A nanobody against phosphoribosylglycinamide formyltransferase

The nanobody covers a surface of phosphoribosylglycinamide formyltransferase from Actinomycetes that is made mostly of loops. One loop presents a pair of histidines, another a run of valine, proline, serine, tyrosine and leucine, and nearby strands and helices complete the patch.

The target sequence, which may be one domain of the protein: MTGTPPRDRVVKIVGDLPEATASGDQHLTLAVRKKTFGYFLDDHHGDGIVGVALKAAAGEQDALVRSDPSRYYVPSYLGSKGWVGVRLDVDGVDWGEVRELITEAYRLQAPRTLLRQLSEHS

The starting nanobody: QVQLQESGGGLVQAGGSLRLSCAASGSISSFDAMGWYRQAPGKQRELVAHSDRGGLTNYADSVKGRFTISRDNAKNTVYLQMNSLKPEDTAVYYCNAGVAHDVLNVREYWGQGTQVTVSS

The predicted pose of the binder on its target:
Amino acid sequence: MTGTPPRDRVVKIVGDLPEATASGDQHLTLAVRKKTFGYFLDDHHGDGIVGVALKAAAGEQDALVRSDPSRYYVPSYLGSKGWVGVRLDVDGVDWGEVRELITEAYRLQAPRTLLRQLSEHS
Amino acid sequence: QVQLQESGGGLVQAGGSLRLSCAASGSISSFDAMGWYRQAPGKQRELVAHSDRGGLTNYADSVKGRFTISRDNAKNTVYLQMNSLKPEDTAVYYCNAGVAHDVLNVREYWGQGTQVTVSS
């Protein structure tokens, strides 16, 4: 009845990133070489949101949330670190954009050797 | 050894306002986040609003624009200003505070709850 679950789509995106892992149960930790760059969160702390919380460059949290607060949010416990939440439980999720945001979070965390591998496969 | 005490609940007419307060006492002097949850009869407890140590906030969709959370970190106190109240806001409101080792490993503390009833 429904399409591909958001969780499965996130796992697929992460699987395309060199040495990235998505591990866990209800929630997933997105990591590269034991450094976390994101989380898939499903009703985390009762917030009713299915989304990804992602490491972001300075200023990006504020810019994205102001641009579209229906799609972007400040994730609990990660707001002061500048991370941004992306809603995956709304109509019309742009999975190309989600892929790019996850990839950008990965780039902020991954070593240069893995970033070269990423650009070779793009 | 952490106690959270809510106050400010009660009965109010639709369109009215209430301000909830929650003071934390005990062995923990600061929290990574404080916030409010609510539970209506027959429903699961849901997040209403959270405020982190830096003052950044998130809100449930159903309360955005009507409710405002604020913190006084020096007093370990969190507030919820509830304006334009609707009958569907009727619930027990619970204060929550958390200390995070990481976002998936948070020790949470809960208050006893305060009833908010909004009559039509």
């Amino acid at each position: 009845m429904t399409g591909t679950p958001p969780r499965d789509r996130v796992v697929k995106i992460v699987g395309d990133l060199p040495e990235a892992t998505a591990s866990g149960d209800q929630h997933l930790t997105l990591a590269v070489r034991k450094k976390t760059f994101g989380y898939f969160l499903d009703d985390h702390h009762g917030d009713g949101i299915v989304g990804v919380a992602l490491k972001a460059a300075a200023g990006e949290q504020d810019a994205l949330v102001r641009s579209d607060p229906s799609r972007y949010y400040v994730p609990s416990y990660l707001g002061s670190k500048g991370w941004v939440g992306v809603r995956l439980d709304v109509d019309g999720v742009d999975w190309g954009e989600v892929r790019e945001l996850i990839t950008e979070a990965y780039r902020l965390q991954a070593p240069r050797t893995l970033l070269r591998q990423l650009s070779e496969h793009s | 050894q952490v106690q959270l005490q809510e106050s400010g609940g009660g009965l109010v007419q639709a369109g009215g306002s209430l301000r909830l307060s929650c003071a934390a006492s005990g062995s923990i002097s600061s929290f990574d986040a404080m916030g409010w949850y609510r539970q209506a009869p027959g429903k699961q407890r849901e997040l209403v609003a959270h405020s982190d140590r830096g003052g950044l906030t998130n809100y449930a969709d159903s309360v955005k624009g009507r409710f405002t959370i604020s913190r006084d970190n020096a007093k370990n106190t969190v507030y919820l200003q509830m304006n334009s109240l609707k009958p569907e806001d009727t619930a027990v409101y619970y204060c929550n505070a958390g200390v995070a080792h990481d976002v998936l490993n948070v020790r949470e503390y809960w208050g006893q709850g305060t009833q908010v009833t909004v009559s039509s």

Numbering is sequential along each chain, with no antibody scheme. Every structure and effect here comes from a model that predicts and scores the interface, not from measurement.

At the start, the binder's CDR1 rests against target Y77, CDR2 follows the stretch from V74 to S80, and CDR3 reaches H27, Y39, H44, H45, Y77 and L78. The framework meets target H45, G46, D47 and R87. Each design is made from the baseline, meaning the best design so far, and is compared with it.

What does V103I do in CDR3, where the valine lies against target Y39, H44 and L78? It is predicted to be harmless, scoring about level with the baseline, which stays as it is. The isoleucine keeps Y39, L78 and a backbone hydrogen bond to H44, though it no longer packs against H44. There seems to be room for an extra methyl group, but no reward for it.

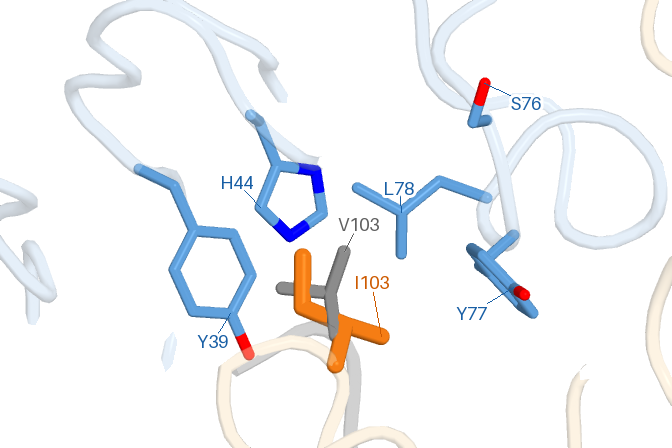
V103I beside target Y39, H44, Y77 and L78, with the old side chain in gray, the new one in orange and target residues in blue. Each close-up shows one of several predicted models, with close polar atoms joined by dashes; the text follows the consensus of the predictions, so the two can differ.

How do D52L and T57F fare together in CDR2, where the aspartate hydrogen-bonds to the backbone of target S80 and the threonine only grazes V74? The predicted effect is positive, and both enter the baseline. L52 gives up the hydrogen bond and rests on target S76, while F57 remains at the fringe of V74. Removing a charge that is costly to bury may help, but neither replacement is tested alone.

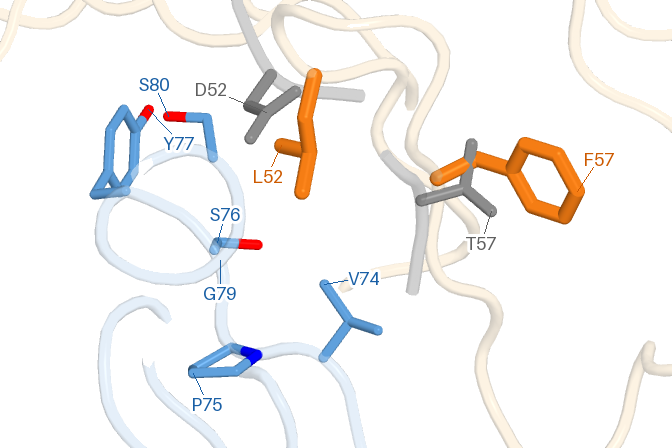
D52L and T57F with target V74 to Y77, G79 and S80.

What happens with L52F, which puts a ring in place of the leucine resting on target S76? The design scores far below the baseline, so the leucine stays. The nanobody can no longer be placed reliably on the target, leaving no new contacts to read. A rigid phenyl ring is probably too bulky for the space beside this loop.

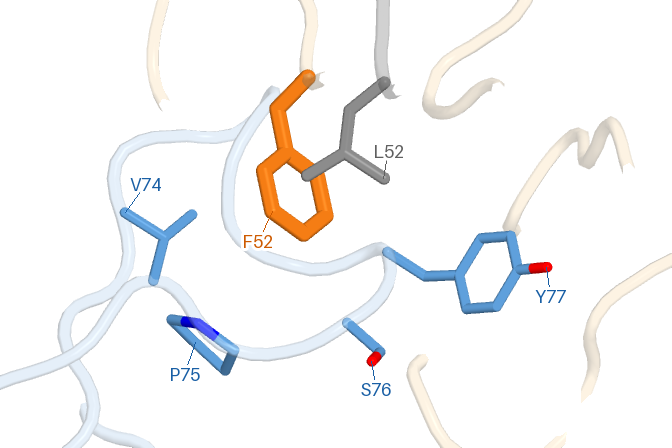
L52F next to target V74, P75, S76 and Y77.

What comes of pairing H50Y with V103I? The binder's H50, in CDR2, hydrogen-bonds to target S76, and V103 touches Y39, H44 and L78. The pair is predicted to be tolerated, with no clear gain, and is not carried forward. Y50 bonds to the backbone of target V74 and S76 and leans on P75 and S76, while I103 adds L41 and Y77. Binder L52 and R53 pick up target G79 and S80, respectively, but binder N58 loses its bonds to V74 and S76. The gains and losses may cancel.

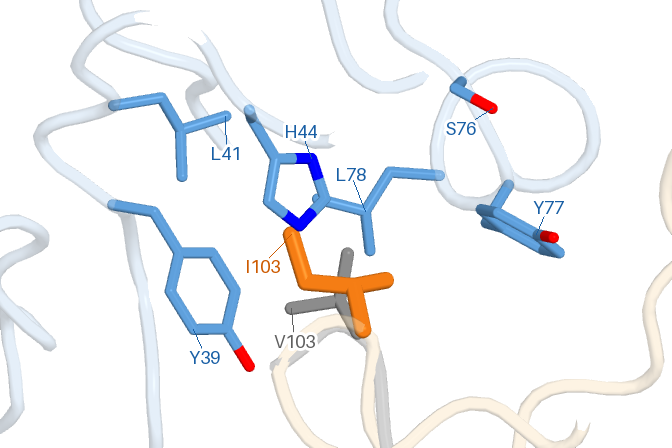
V103I among target Y39, L41, H44, Y77 and L78.

And what of H50I, at the same histidine that bonds to target S76? It is predicted to be very damaging and is dropped. No dependable model of the complex emerges. Histidine and tyrosine both offer a flat ring and a hydrogen-bonding group, so the position may need one or both of these features, which isoleucine lacks.

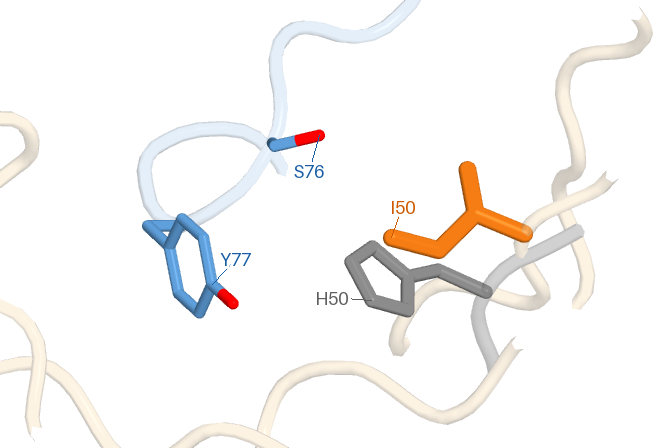
H50I beside target S76 and Y77.

How does the binder respond to D32G with L52H, when its CDR1 aspartate lies against target Y77 and its leucine against S76? The predicted effect is strongly negative, the binding arrangement becomes uncertain, and neither is kept. Glycine removes a side chain from beside Y77 and may loosen CDR1, while histidine brings a ring to a site where phenylalanine fares badly. Either could be responsible.

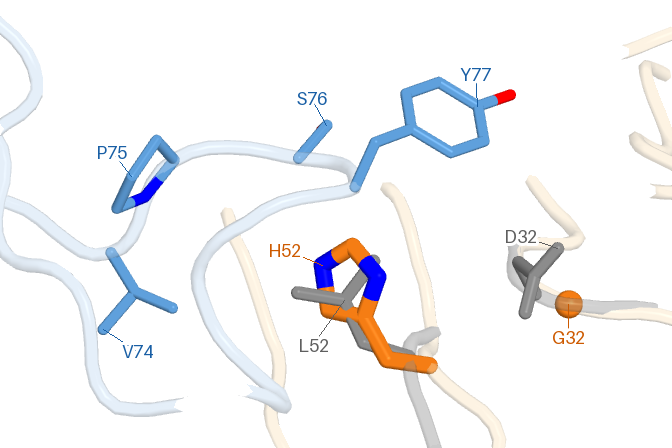
L52H and D32G laid onto the earlier design's pose, with target V74 to Y77.

What is the effect of L56G in CDR2, where the baseline's leucine touches target V74 and S80? It is predicted to be very harmful, and the leucine remains. The model finds no convincing placement for the nanobody. Glycine probably takes away the nonpolar cover over V74, and it may also make CDR2 too flexible.

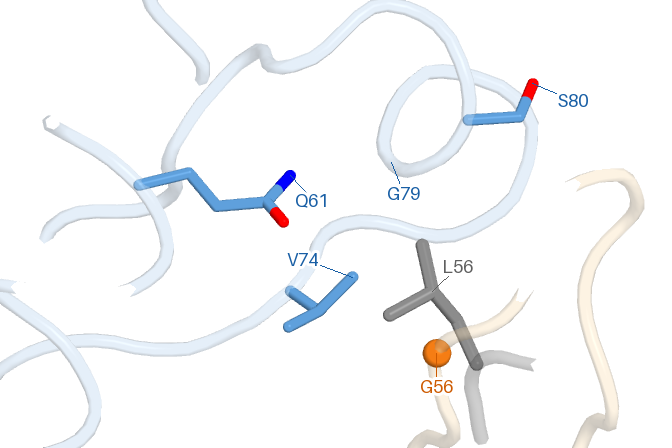
L56G with target Q61, V74, G79 and S80.

What does E108D change in CDR3, where the glutamate both hydrogen-bonds to target H45 and lies against it? The replacement is predicted to be helpful and joins the baseline. Aspartate keeps the bond but loses the packing. A shorter acid may have less freedom to give up when it bonds, though the contacts themselves do not explain the gain.

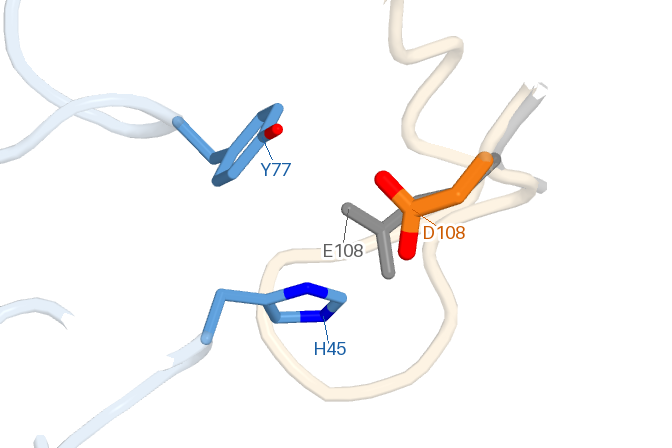
E108D near target H45 and Y77.

Does L52I, an exchange of isomers, matter where the leucine meets target S76? The design scores above the baseline and takes its place. I52 touches target V74 as well as S76, and binder L56 gains G79, although binder H50 loses its packing against Y77. Branching closer to the backbone seems to fit this loop better without adding volume.

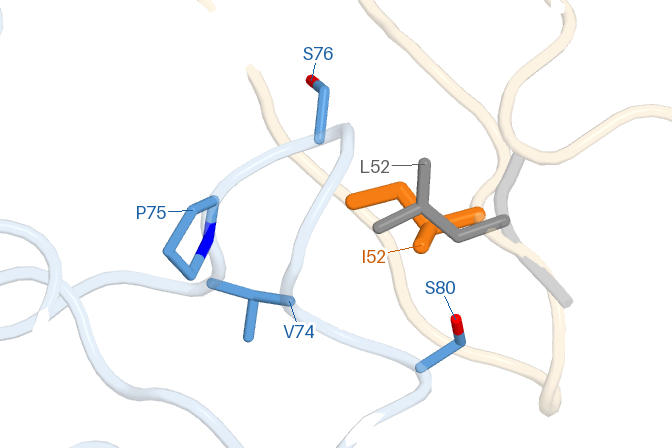
L52I alongside target V74, P75, S76 and S80.

What follows from I52Y, now that the isoleucine spans target V74 and S76? The predicted effect is large and negative, so I52 stays. There is no trustworthy pose to inspect, but the result echoes that of phenylalanine. The site appears too tight for a large ring, with or without a hydroxyl.

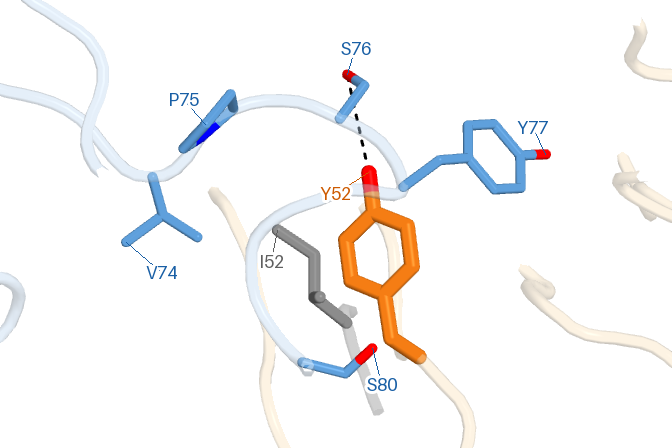
I52Y with target V74 to Y77 and S80.

How do F57Y and D108E work out, given that the phenylalanine only brushes target V74 and the aspartate bonds to H45? Together they are predicted to be advantageous, and both are carried forward. Y57 still scarcely reaches V74, and the restored E108 keeps the bond to H45. Elsewhere, binder D32 and H50 regain their packing against target Y77, which may account for the improvement. Since aspartate scores above glutamate in the earlier comparison, the tyrosine is a tempting explanation, but no design isolates it.

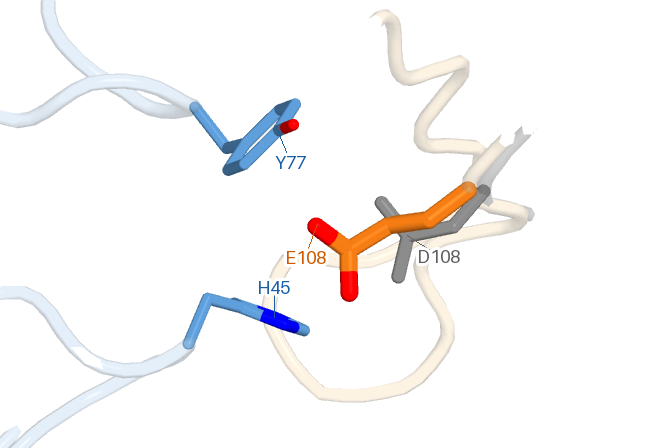
D108E near target H45 and Y77.

What about R53Y with V106Y? The CDR2 arginine rests on target S80, and the CDR3 valine on H45 and Y77. This design scores far below the baseline and is set aside. With no reliable complex to examine, crowding by either new ring is plausible, and the pair alone cannot say which matters.

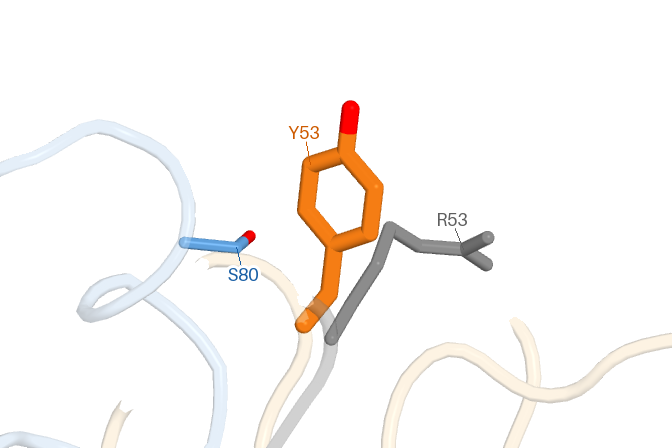
R53Y laid onto the earlier design's pose, beside target S80.

What does V106Y do alone, replacing the valine that touches target H45 and Y77? It is predicted to be severely damaging, and the valine is retained. Again the nanobody has no settled position, probably because a tyrosine cannot fit against the two target rings. This replacement is enough to explain the preceding result, which leaves the effect of R53Y unknown.

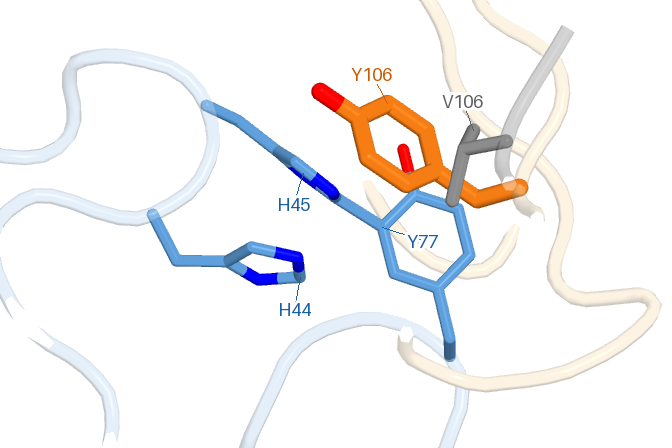
V106Y among target H44, H45 and Y77.

How does N58S fare in CDR2, where the asparagine hydrogen-bonds to target S76 and the backbone of V74? It is predicted to be very harmful and is not adopted. The serine hardly reaches either residue and both bonds disappear, while binder E108 gains packing against target H45. Serine is polar too, but it seems too short to make the bridge that the amide provides.

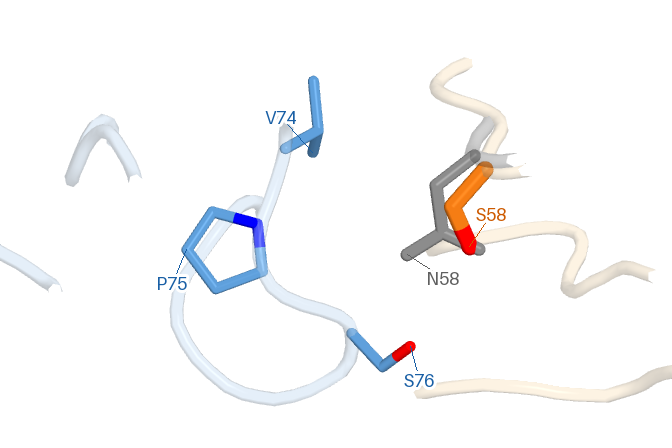
N58S facing target V74, P75 and S76.

What results from I52F with R53I, where the isoleucine contacts target V74 and S76 and the arginine contacts S80? The predicted effect is strongly negative, and the baseline is unchanged. The model cannot place this nanobody with confidence. That agrees with the other rings tried at position 52, although losing the arginine could contribute.

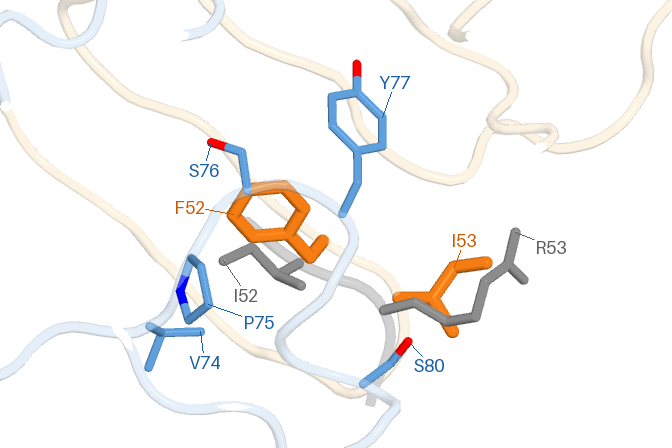
I52F and R53I with target V74 to Y77 and S80.

What do G98R and A100T do in CDR3, where the glycine skims target Y77 and the alanine sits against it? The pair scores far below the baseline and is discarded. No credible pose is found. Both replacements add bulk near Y77, so crowding is a reasonable guess, but the new charge or an altered loop shape could also be the cause.

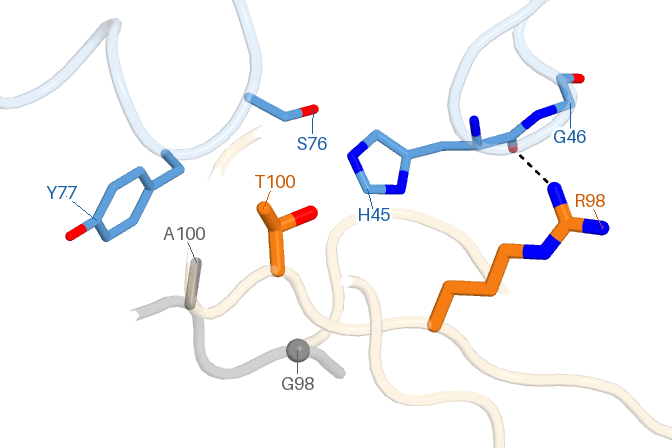
A100T and G98R near target H45, G46, S76 and Y77.

How does the interface take V106T with E108S, when the valine lies against target H45 and Y77 and the glutamate bonds to H45? The combination is predicted to be highly damaging and is not kept. The modelled complex is too uncertain to show contacts. Threonine puts a hydroxyl where a methyl meets the target rings, and serine removes the acid beside H45, so either or both may undermine this patch.

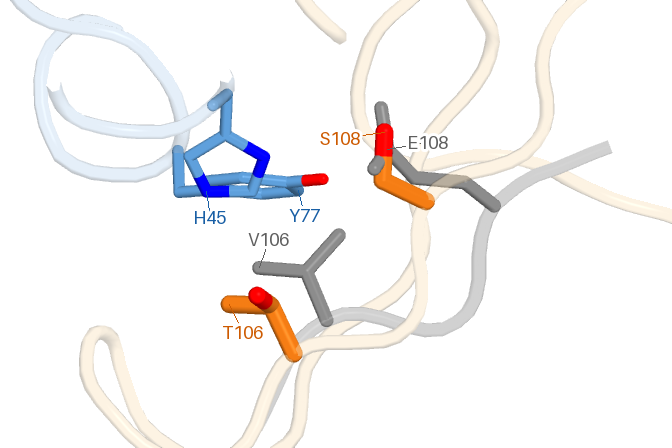
V106T and E108S beside target H45 and Y77.

The best design overall is the one produced by F57Y with D108E. It differs from the start only by D52I and T57Y, because position 108 returns to glutamate. It scores far above the starting nanobody, and its interface is predicted with confidence.

Its sequence: QVQLQESGGGLVQAGGSLRLSCAASGSISSFDAMGWYRQAPGKQRELVAHSIRGGLYNYADSVKGRFTISRDNAKNTVYLQMNSLKPEDTAVYYCNAGVAHDVLNVREYWGQGTQVTVSS

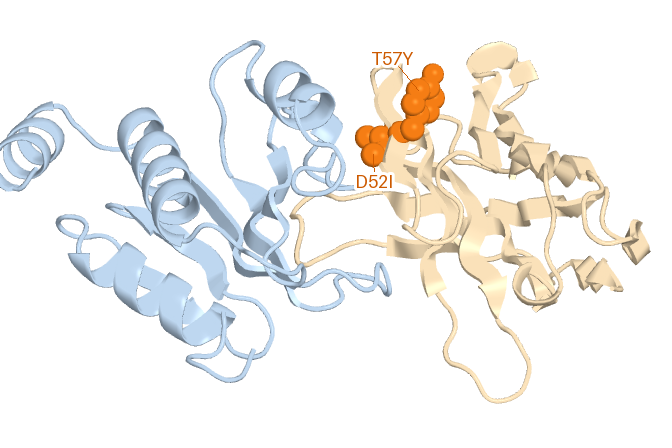
The whole final complex, with the target in pale blue, the binder in pale orange and the side chains that differ from the start as orange spheres.

What, then, does this target want from a binder? Along target V74 to S80, the predictions favor a CDR2 that combines compact nonpolar packing with hydrogen bonds. That means isoleucine at binder position 52, ahead of leucine, with leucine at 56 and an asparagine at 58 to bridge target V74 and S76. Position 50 suits a ring that can hydrogen-bond, either histidine or, in the one pairing tried, tyrosine. The best design also has tyrosine at 57, though its own contribution is unresolved.

Around target H45 and Y77, the predictions favor keeping the binder's small G98 and A100, a valine at 106 and an acid of either length at 108. Position 103 accepts valine or isoleucine against target Y39 and L78. The modelled interface also retains the framework contacts of binder Y37 with target H45, L47 with G46 and D47, and the salt bridge from D61 to R87, none of them tested by replacement.

The predictions argue against rings at binder position 52, tyrosine at 106, isoleucine at 50, and cutting back the side chains at 56 or 58.